Reading an antibody interface with a NepR domain protein, swap by swap

The target, an anti-sigma factor NepR domain-containing protein from Hyphomicrobium: MSEQMGGSDIAELVQQMEQSEDDPRHCYALVKQRISEYRQMGQDIPDDLARMERSLMVECLQQSQGR

The starting antibody Fv: VH: QVQLVQSGAEVKKPGASVKVSCKASGYTFILYAMHWVRQAPGQGLEWMGRIVPIVGETKYAPRLQDRVTMTRDTSTSTVYMELSSLRSEDTAVYYCARLKGGRNSAYWGQGTTVTVSS VL: DVVMTQSPLSLPVTLGQPASISCKSSQSLVDSNGDTYLHWFQQRPGQSPRRLIYKVSNRDSGVPDRFSGSGSGTDFTLKISRVEAEDVGVYYCMQKLQEPLTFGQGTRLEIK

Predicted structure:
Amino acid sequence: MSEQMGGSDIAELVQQMEQSEDDPRHCYALVKQRISEYRQMGQDIPDDLARMERSLMVECLQQSQGR
Amino acid sequence: QVQLVQSGAEVKKPGASVKVSCKASGYTFILYAMHWVRQAPGQGLEWMGRIVPIVGETKYAPRLQDRVTMTRDTSTSTVYMELSSLRSEDTAVYYCARLKGGRNSAYWGQGTTVTVSS
Amino acid sequence: DVVMTQSPLSLPVTLGQPASISCKSSQSLVDSNGDTYLHWFQQRPGQSPRRLIYKVSNRDSGVPDRFSGSGSGTDFTLKISRVEAEDVGVYYCMQKLQEPLTFGQGTRLEIK
Repeated sequence: MSEQMGGSDIAELVQQMEQSEDDPRHCYALVKQRISEYRQMGQDIPDDLARMERSLMVECLQQSQGR
Repeated sequence: QVQLVQSGAEVKKPGASVKVSCKASGYTFILYAMHWVRQAPGQGLEWMGRIVPIVGETKYAPRLQDRVTMTRDTSTSTVYMELSSLRSEDTAVYYCARLKGGRNSAYWGQGTTVTVSS
Repeated sequence: DVVMTQSPLSLPVTLGQPASISCKSSQSLVDSNGDTYLHWFQQRPGQSPRRLIYKVSNRDSGVPDRFSGSGSGTDFTLKISRVEAEDVGVYYCMQKLQEPLTFGQGTRLEIK
């Protein structure tokens, strides 16, 4: 699982975000859930996934302030 | 404000290649797929493919898969579309687009005219 | 591939009158979560496309409320309750349920 979860897994997550939900809070929750799965398996979080989480957190904060 | 700014018009001969750029601003570039759509004169819209910038993964329309290549440069927030072995029927306006399915999340570049003539 | 079929392909309309554009998909556009990935775009003469409606019936910001979308499954409709001169252009439906993304042929709306 761990060695095979790099770019392909992240691309699948982006596809899921594009198809099912456009709210950055929903997208952020999807990414956090995936990160939680890595942690439960005792695996390092891929750098790209961590970068994705930080980017979505910022986007969520900006959208909340713009409401 | 989201902006997608494309490179300028190109005139090419059959058999050549063209590379069109699309620079994104106003949103988090790496998070969302960038699509390419073309439109021949007087014709409808044809999806060419998309790239997922964070990892560089691509998916191409089957009709174009052997001739199209999409890349990105995350440091400049730019995607590229290269079409090889050009034919006269590749004459079209080429658009980059963000086509996410939520409110105010679909944006198009200004278009790049590619003319292929012998 | 999902085939998207629009009708009519040419739609001359008298200013101030309603217009209706049909879009039919070769298969259901509903995903397992119940969302329907049918979108409508407008392309004014000489311009890039712009999205009007996402997920069947939701208007983007700045889209006048005279535009409405409806339908389900495989049959979809874009309506303009009162056509204005600025509405001249080509209208496309697009499905985003699966790749390749596919568009209808376009409906050219013109003022009589």

The site is mostly helical. It takes in the target's stretch from G7 to Q19, the loop S20 to D22 that follows, and a second stretch from D48 to E59, mixing hydrophobic side chains with many acidic ones. Antibody residues are marked heavy-chain or light-chain and numbered sequentially along each chain, not by an antibody scheme. All structures here are computed, and whether a swap helps or hurts binding is a prediction that no experiment has checked. Each round changes the reference, the best design so far, which at first is the starting Fv.

Heavy-chain G101, in CDR-H3, only grazes the target's E18. What does G101H do? It ranks about the same, so the reference keeps glycine. The histidine lies against the target's E18 and Q19, with a hydrogen bond between its backbone and that of E18, while light-chain K55 gains a salt bridge to the target's E21. These added contacts bring no clear gain in predicted binding.

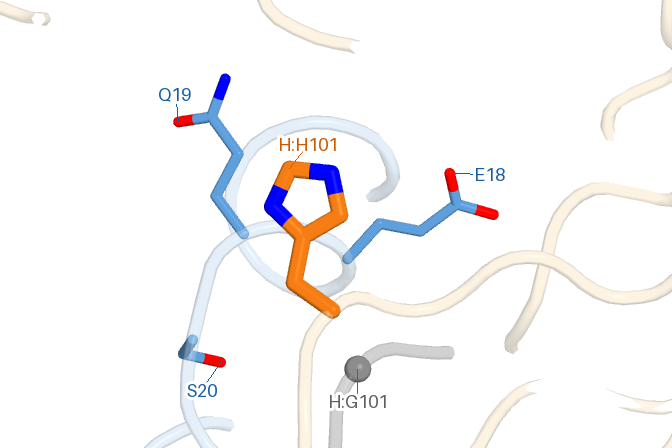
Heavy-chain G101H beside the target's E18, Q19 and S20, with the old residue in gray, the new one in orange and the target's residues in blue. Only one of the repeated predictions is pictured each time, with dashes for its possible hydrogen bonds; the text goes by what most predictions agree on, which may be fewer bonds.

In the same loop, heavy-chain R103 is in marginal contact with the target's D22. Does R103K make a difference? The ranking hardly moves, and the swap is dropped. Lysine keeps both the positive charge and the faint contact, which is probably why the two are interchangeable.

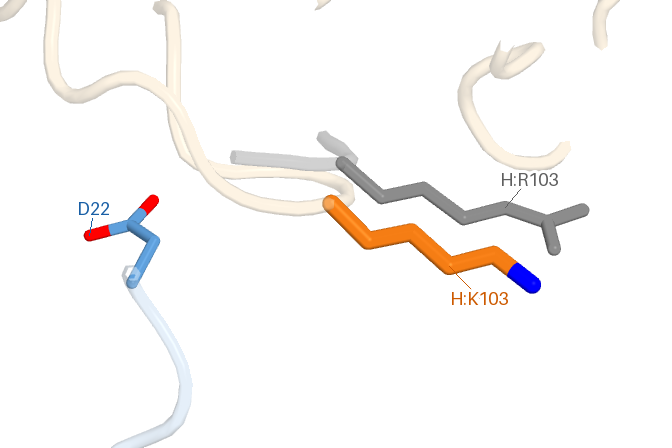
Heavy-chain R103K near the target's D22.

Heavy-chain A33, in CDR-H1, rests on the target's E18 and hydrogen-bonds to it through its backbone. How does A33L fare? It ranks better and becomes the reference. Leucine lacks that hydrogen bond but stays against E18 and reaches the target's V14. Elsewhere, heavy-chain S105 gains a hydrogen bond to the target's D22, light-chain K96 settles against its E18, and heavy-chain Y32 loses a bond to its E59. The likely benefit is that leucine covers hydrophobic surface that alanine is too short to reach.

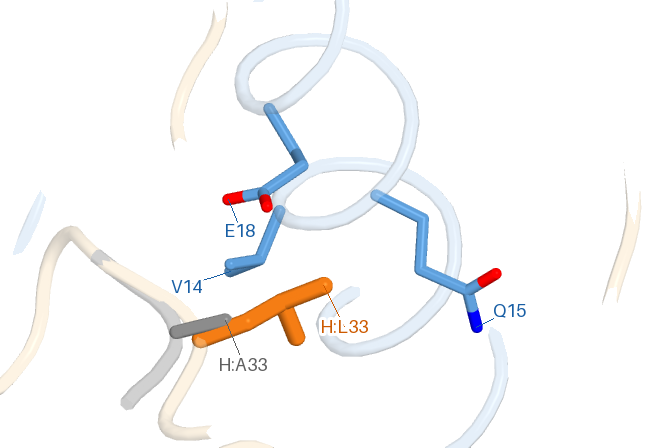
Heavy-chain A33L with the target's V14, Q15 and E18.

Light-chain Y37, in CDR-L1, leans on the target's Q19. What follows from Y37L? The variant ranks about level with the reference, and tyrosine stays. Leucine also leans on Q19, though heavy-chain K100 and S105 lose contacts with the target's D22. The aromatic ring appears to be dispensable here.

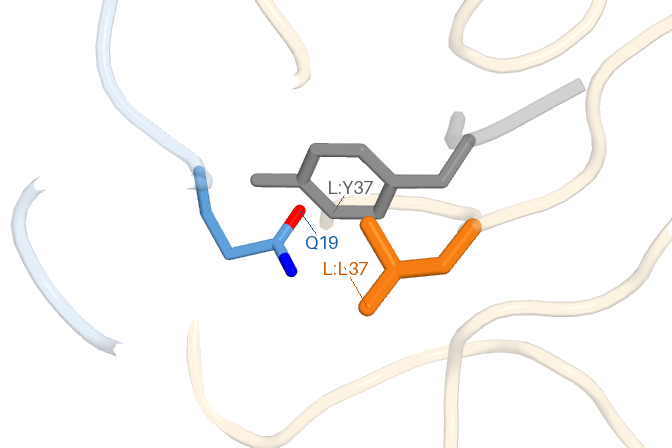
Light-chain Y37L next to the target's Q19.

Heavy-chain R50, in CDR-H2, just brushes the target's Q15. Where does R50Y land? It ranks much the same and is not carried forward. Tyrosine hydrogen-bonds to Q15, but heavy-chain K100 loses its bond to the backbone of the target's M17 and its packing against D22. The gain and the losses may cancel.

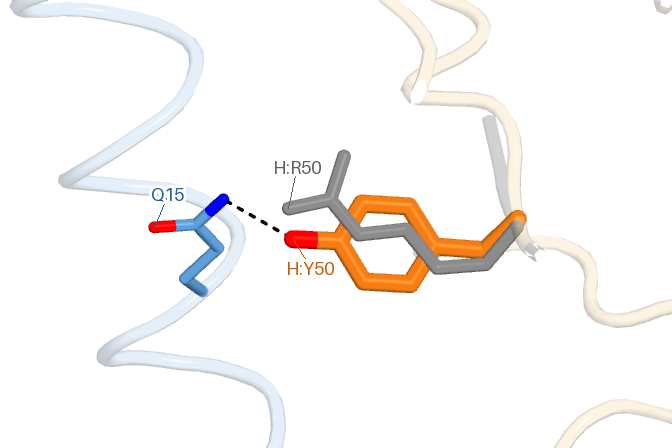
Heavy-chain R50Y and the target's Q15.

In the current reference, heavy-chain G101 shares a backbone-to-backbone hydrogen bond with the target's E18. What happens with G101S? This swap ranks better and joins A33L in the reference. Serine keeps the backbone bond and both touches and hydrogen-bonds to the target's Q19, which also gains a bond from light-chain K96. Histidine reached Q19 without bonding to it, so a small side chain with a well-placed hydroxyl plausibly makes the difference.

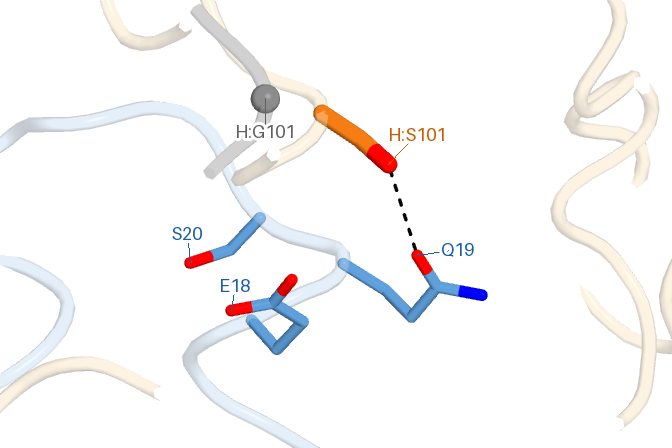
Heavy-chain G101S alongside the target's E18, Q19 and S20.

At the base of CDR-H3, heavy-chain R98 forms a salt bridge with the target's D22. What is the effect of R98T? The design ranks worse, and arginine is retained. Threonine makes no lasting contact with the target. Heavy-chain Y32 moves its hydrogen bond from the target's D22 to E59, and light-chain K96 loses its bond to the target's Q19. A short, neutral side chain presumably cannot stand in for arginine in holding the acidic loop.

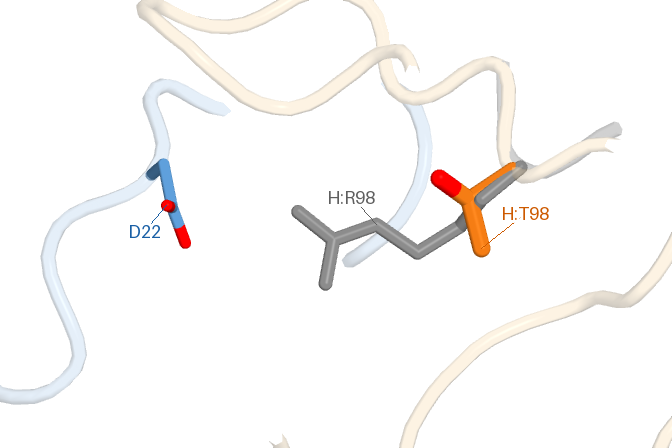
Heavy-chain R98T with the target's D22.

Heavy-chain V55, in CDR-H2, nestles against the target's G7, I10 and D48. How does V55W compare? It ranks far worse and is discarded. The complex can no longer be modelled reliably, so there are no new contacts to read. One inference is that valine sits too close to the helices to leave room for tryptophan's double ring.

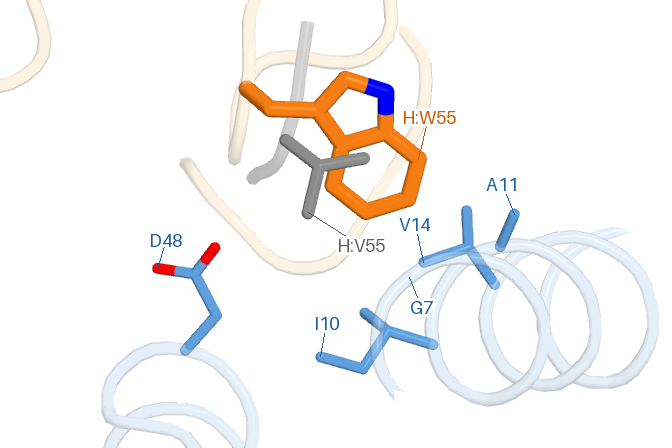
Heavy-chain V55W with the target's G7, I10, A11, V14 and D48.

Heavy-chain S105, in CDR-H3, now makes only glancing contact with the target's D22. What does S105N bring? The result ranks worse, so serine remains. Asparagine does hydrogen-bond to D22, but that target residue loses its bond from heavy-chain Y32 and its packing with heavy-chain K100. The bond from light-chain K96 to the target's Q19 goes too. The new interaction seems to disturb a polar network worth more than it adds.

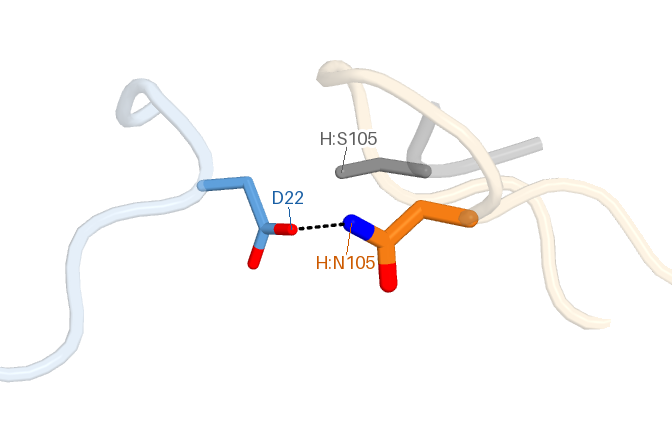
Heavy-chain S105N beside the target's D22.

Heavy-chain V52, in CDR-H2, sits on the target's A11 and V14. How does a round with V52F turn out? Phenylalanine ranks far worse, leaving the reference unchanged. The ring meets the target's I10, V14 and M52, while A11 loses contact with both this position and heavy-chain E57. Farther off, heavy-chain K100 comes away from the target's E18, and heavy-chain Y32 trades the target's D22 for E59. Such scattered changes suggest that the extra bulk shifts the antibody out of its close fit.

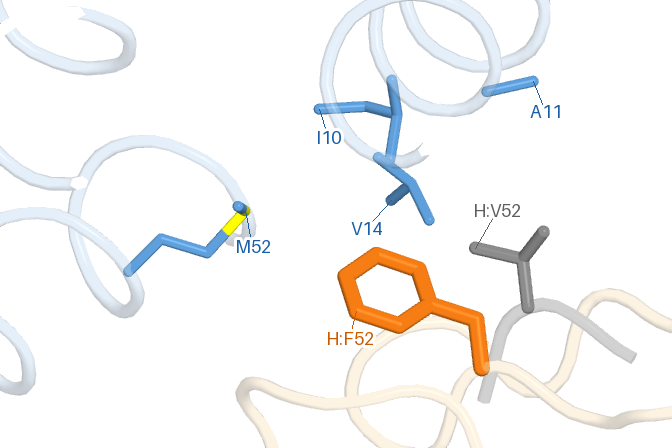
Heavy-chain V52F among the target's I10, A11, V14 and M52.

Its neighbour, heavy-chain P53, has no consistent contact with the target. Does P53V matter? It ranks better, and the reference now carries heavy-chain A33L/P53V/G101S. Valine has no consistent contact either, so the contacts do not explain the result. Replacing proline may free the CDR-H2 backbone to seat the flanking residues more comfortably, but that is conjecture.

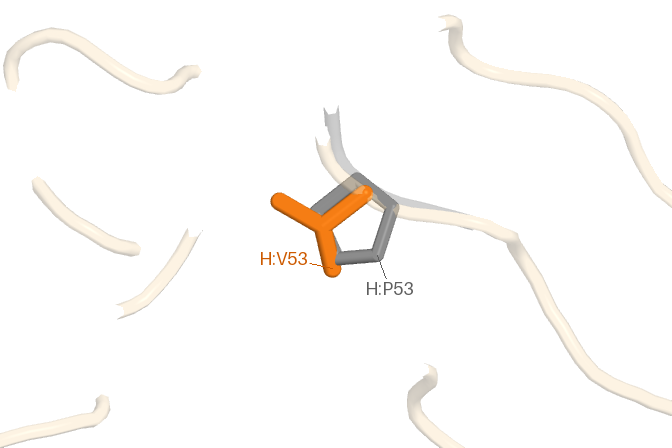
Heavy-chain P53V, with no target residue near enough to be drawn.

Heavy-chain L33 lies against the target's Q15 and E18 in this reference. What comes of L33Y? The variant ranks far worse, and leucine holds its place. Tyrosine touches the target's V14, Q15 and E18, and new links join heavy-chain K100 to the backbone of its S20 and light-chain K55 to its E21. However, heavy-chain Y32 and V55 stop packing against the target's D22 and A11, respectively. Taken with the alanine result, this suggests a space that leucine fills and a larger, more polar ring overcrowds.

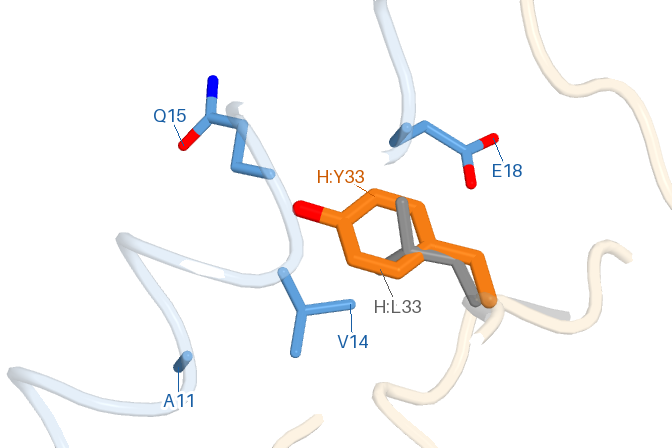
Heavy-chain L33Y with the target's A11, V14, Q15 and E18.

Heavy-chain E57, in CDR-H2, touches the target's A11. What does the shorter acid in E57D change? The two rank about equally, and glutamate is kept. Aspartate carries the same charge and still touches A11, so the exact length seems unimportant.

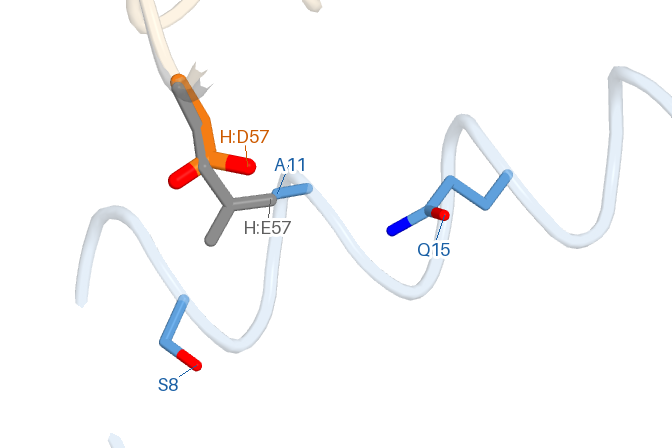
Heavy-chain E57D near the target's S8, A11 and Q15.

Heavy-chain R98 still makes its salt bridge to the target's D22. How does R98H do? It ranks worse and is set aside. Histidine finds no stable partner on the target, heavy-chain Y32 again leaves the target's D22 for E59, and heavy-chain K100 no longer rests against D22. Being shorter than arginine and mostly uncharged at neutral pH, histidine probably falls short for the same reason as threonine.

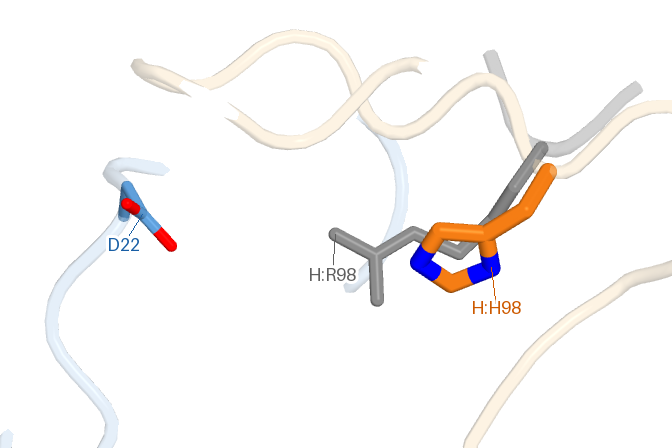
Heavy-chain R98H and the target's D22.

Heavy-chain Y32, in CDR-H1, lies against the target's D22 and hydrogen-bonds to it. What happens when Y32R puts a positive charge there? The design ranks worse, so tyrosine stays. Arginine forms salt bridges with the target's D22 and E59, and the target's S20 and E21 pick up hydrogen bonds. Yet heavy-chain K100 loses its salt bridge to the target's D22, heavy-chain H35 its bond to the target's E18, and heavy-chain L31 its contact with the target's M17. The added charge may compete with an existing partner of D22 and unsettle the nearby fit.

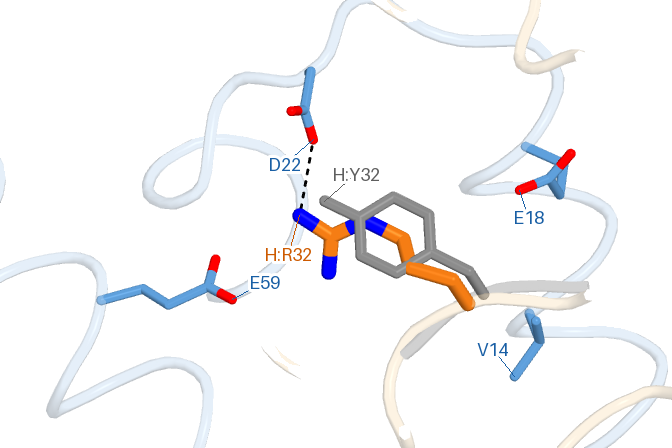
Heavy-chain Y32R with the target's V14, E18, D22 and E59.

Heavy-chain R50 still only skims the target's Q15. Where does R50D rank? It ranks far worse and is not adopted. No dependable model of the complex emerges, so any explanation is tentative. Since tyrosine was tolerated here, losing the positive charge is unlikely to be the whole cause. Aspartate may be repelled by the acidic target, or it may upset the antibody's own packing.

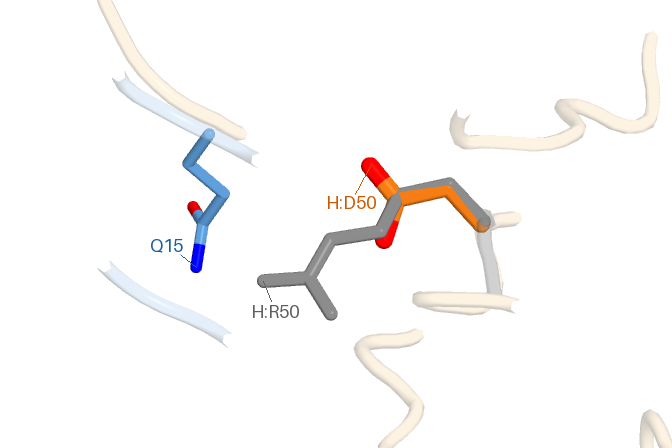
Heavy-chain R50D, laid onto the reference's pose, with the target's Q15.

The best design of the series carries heavy-chain A33L/P53V/G101S. It ranks far better than the start, and its interface is predicted with confidence.

Its sequence: VH: QVQLVQSGAEVKKPGASVKVSCKASGYTFILYLMHWVRQAPGQGLEWMGRIVVIVGETKYAPRLQDRVTMTRDTSTSTVYMELSSLRSEDTAVYYCARLKSGRNSAYWGQGTTVTVSS VL: DVVMTQSPLSLPVTLGQPASISCKSSQSLVDSNGDTYLHWFQQRPGQSPRRLIYKVSNRDSGVPDRFSGSGSGTDFTLKISRVEAEDVGVYYCMQKLQEPLTFGQGTRLEIK

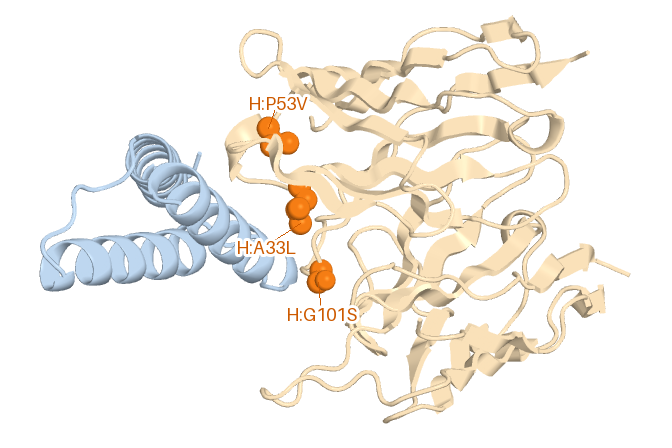
The whole final complex, with the target in pale blue, the antibody in pale orange and the side chains that differ from the start as orange spheres.

Against this target's helices, the predictions favor aliphatic side chains of moderate size. Heavy-chain L31 covers the target's M17, M52, S55 and L56, and heavy-chain I54 meets its D48 and M52, although neither position was varied. Valines at heavy-chain 52 and 55 suit the surface formed by the target's I10, A11 and V14. Leucine is preferred to alanine or tyrosine at heavy-chain 33, and valine to proline at heavy-chain 53, just off the interface.

From the target's E18 to D22, the predictions favor precisely placed polar and basic groups. E18 pairs with heavy-chain H35 and light-chain K96, Q19 with a small hydrogen-bonding residue at heavy-chain 101, and D22 with heavy-chain R98, Y32 and K100. There is some latitude at heavy-chain 57 and 103 and light-chain 37. The changes to avoid are aromatic rings at heavy-chain 33, 52 and 55, aspartate at heavy-chain 50, a shorter neutral residue at heavy-chain 98, and new partners for the target's D22 that displace the ones it already has.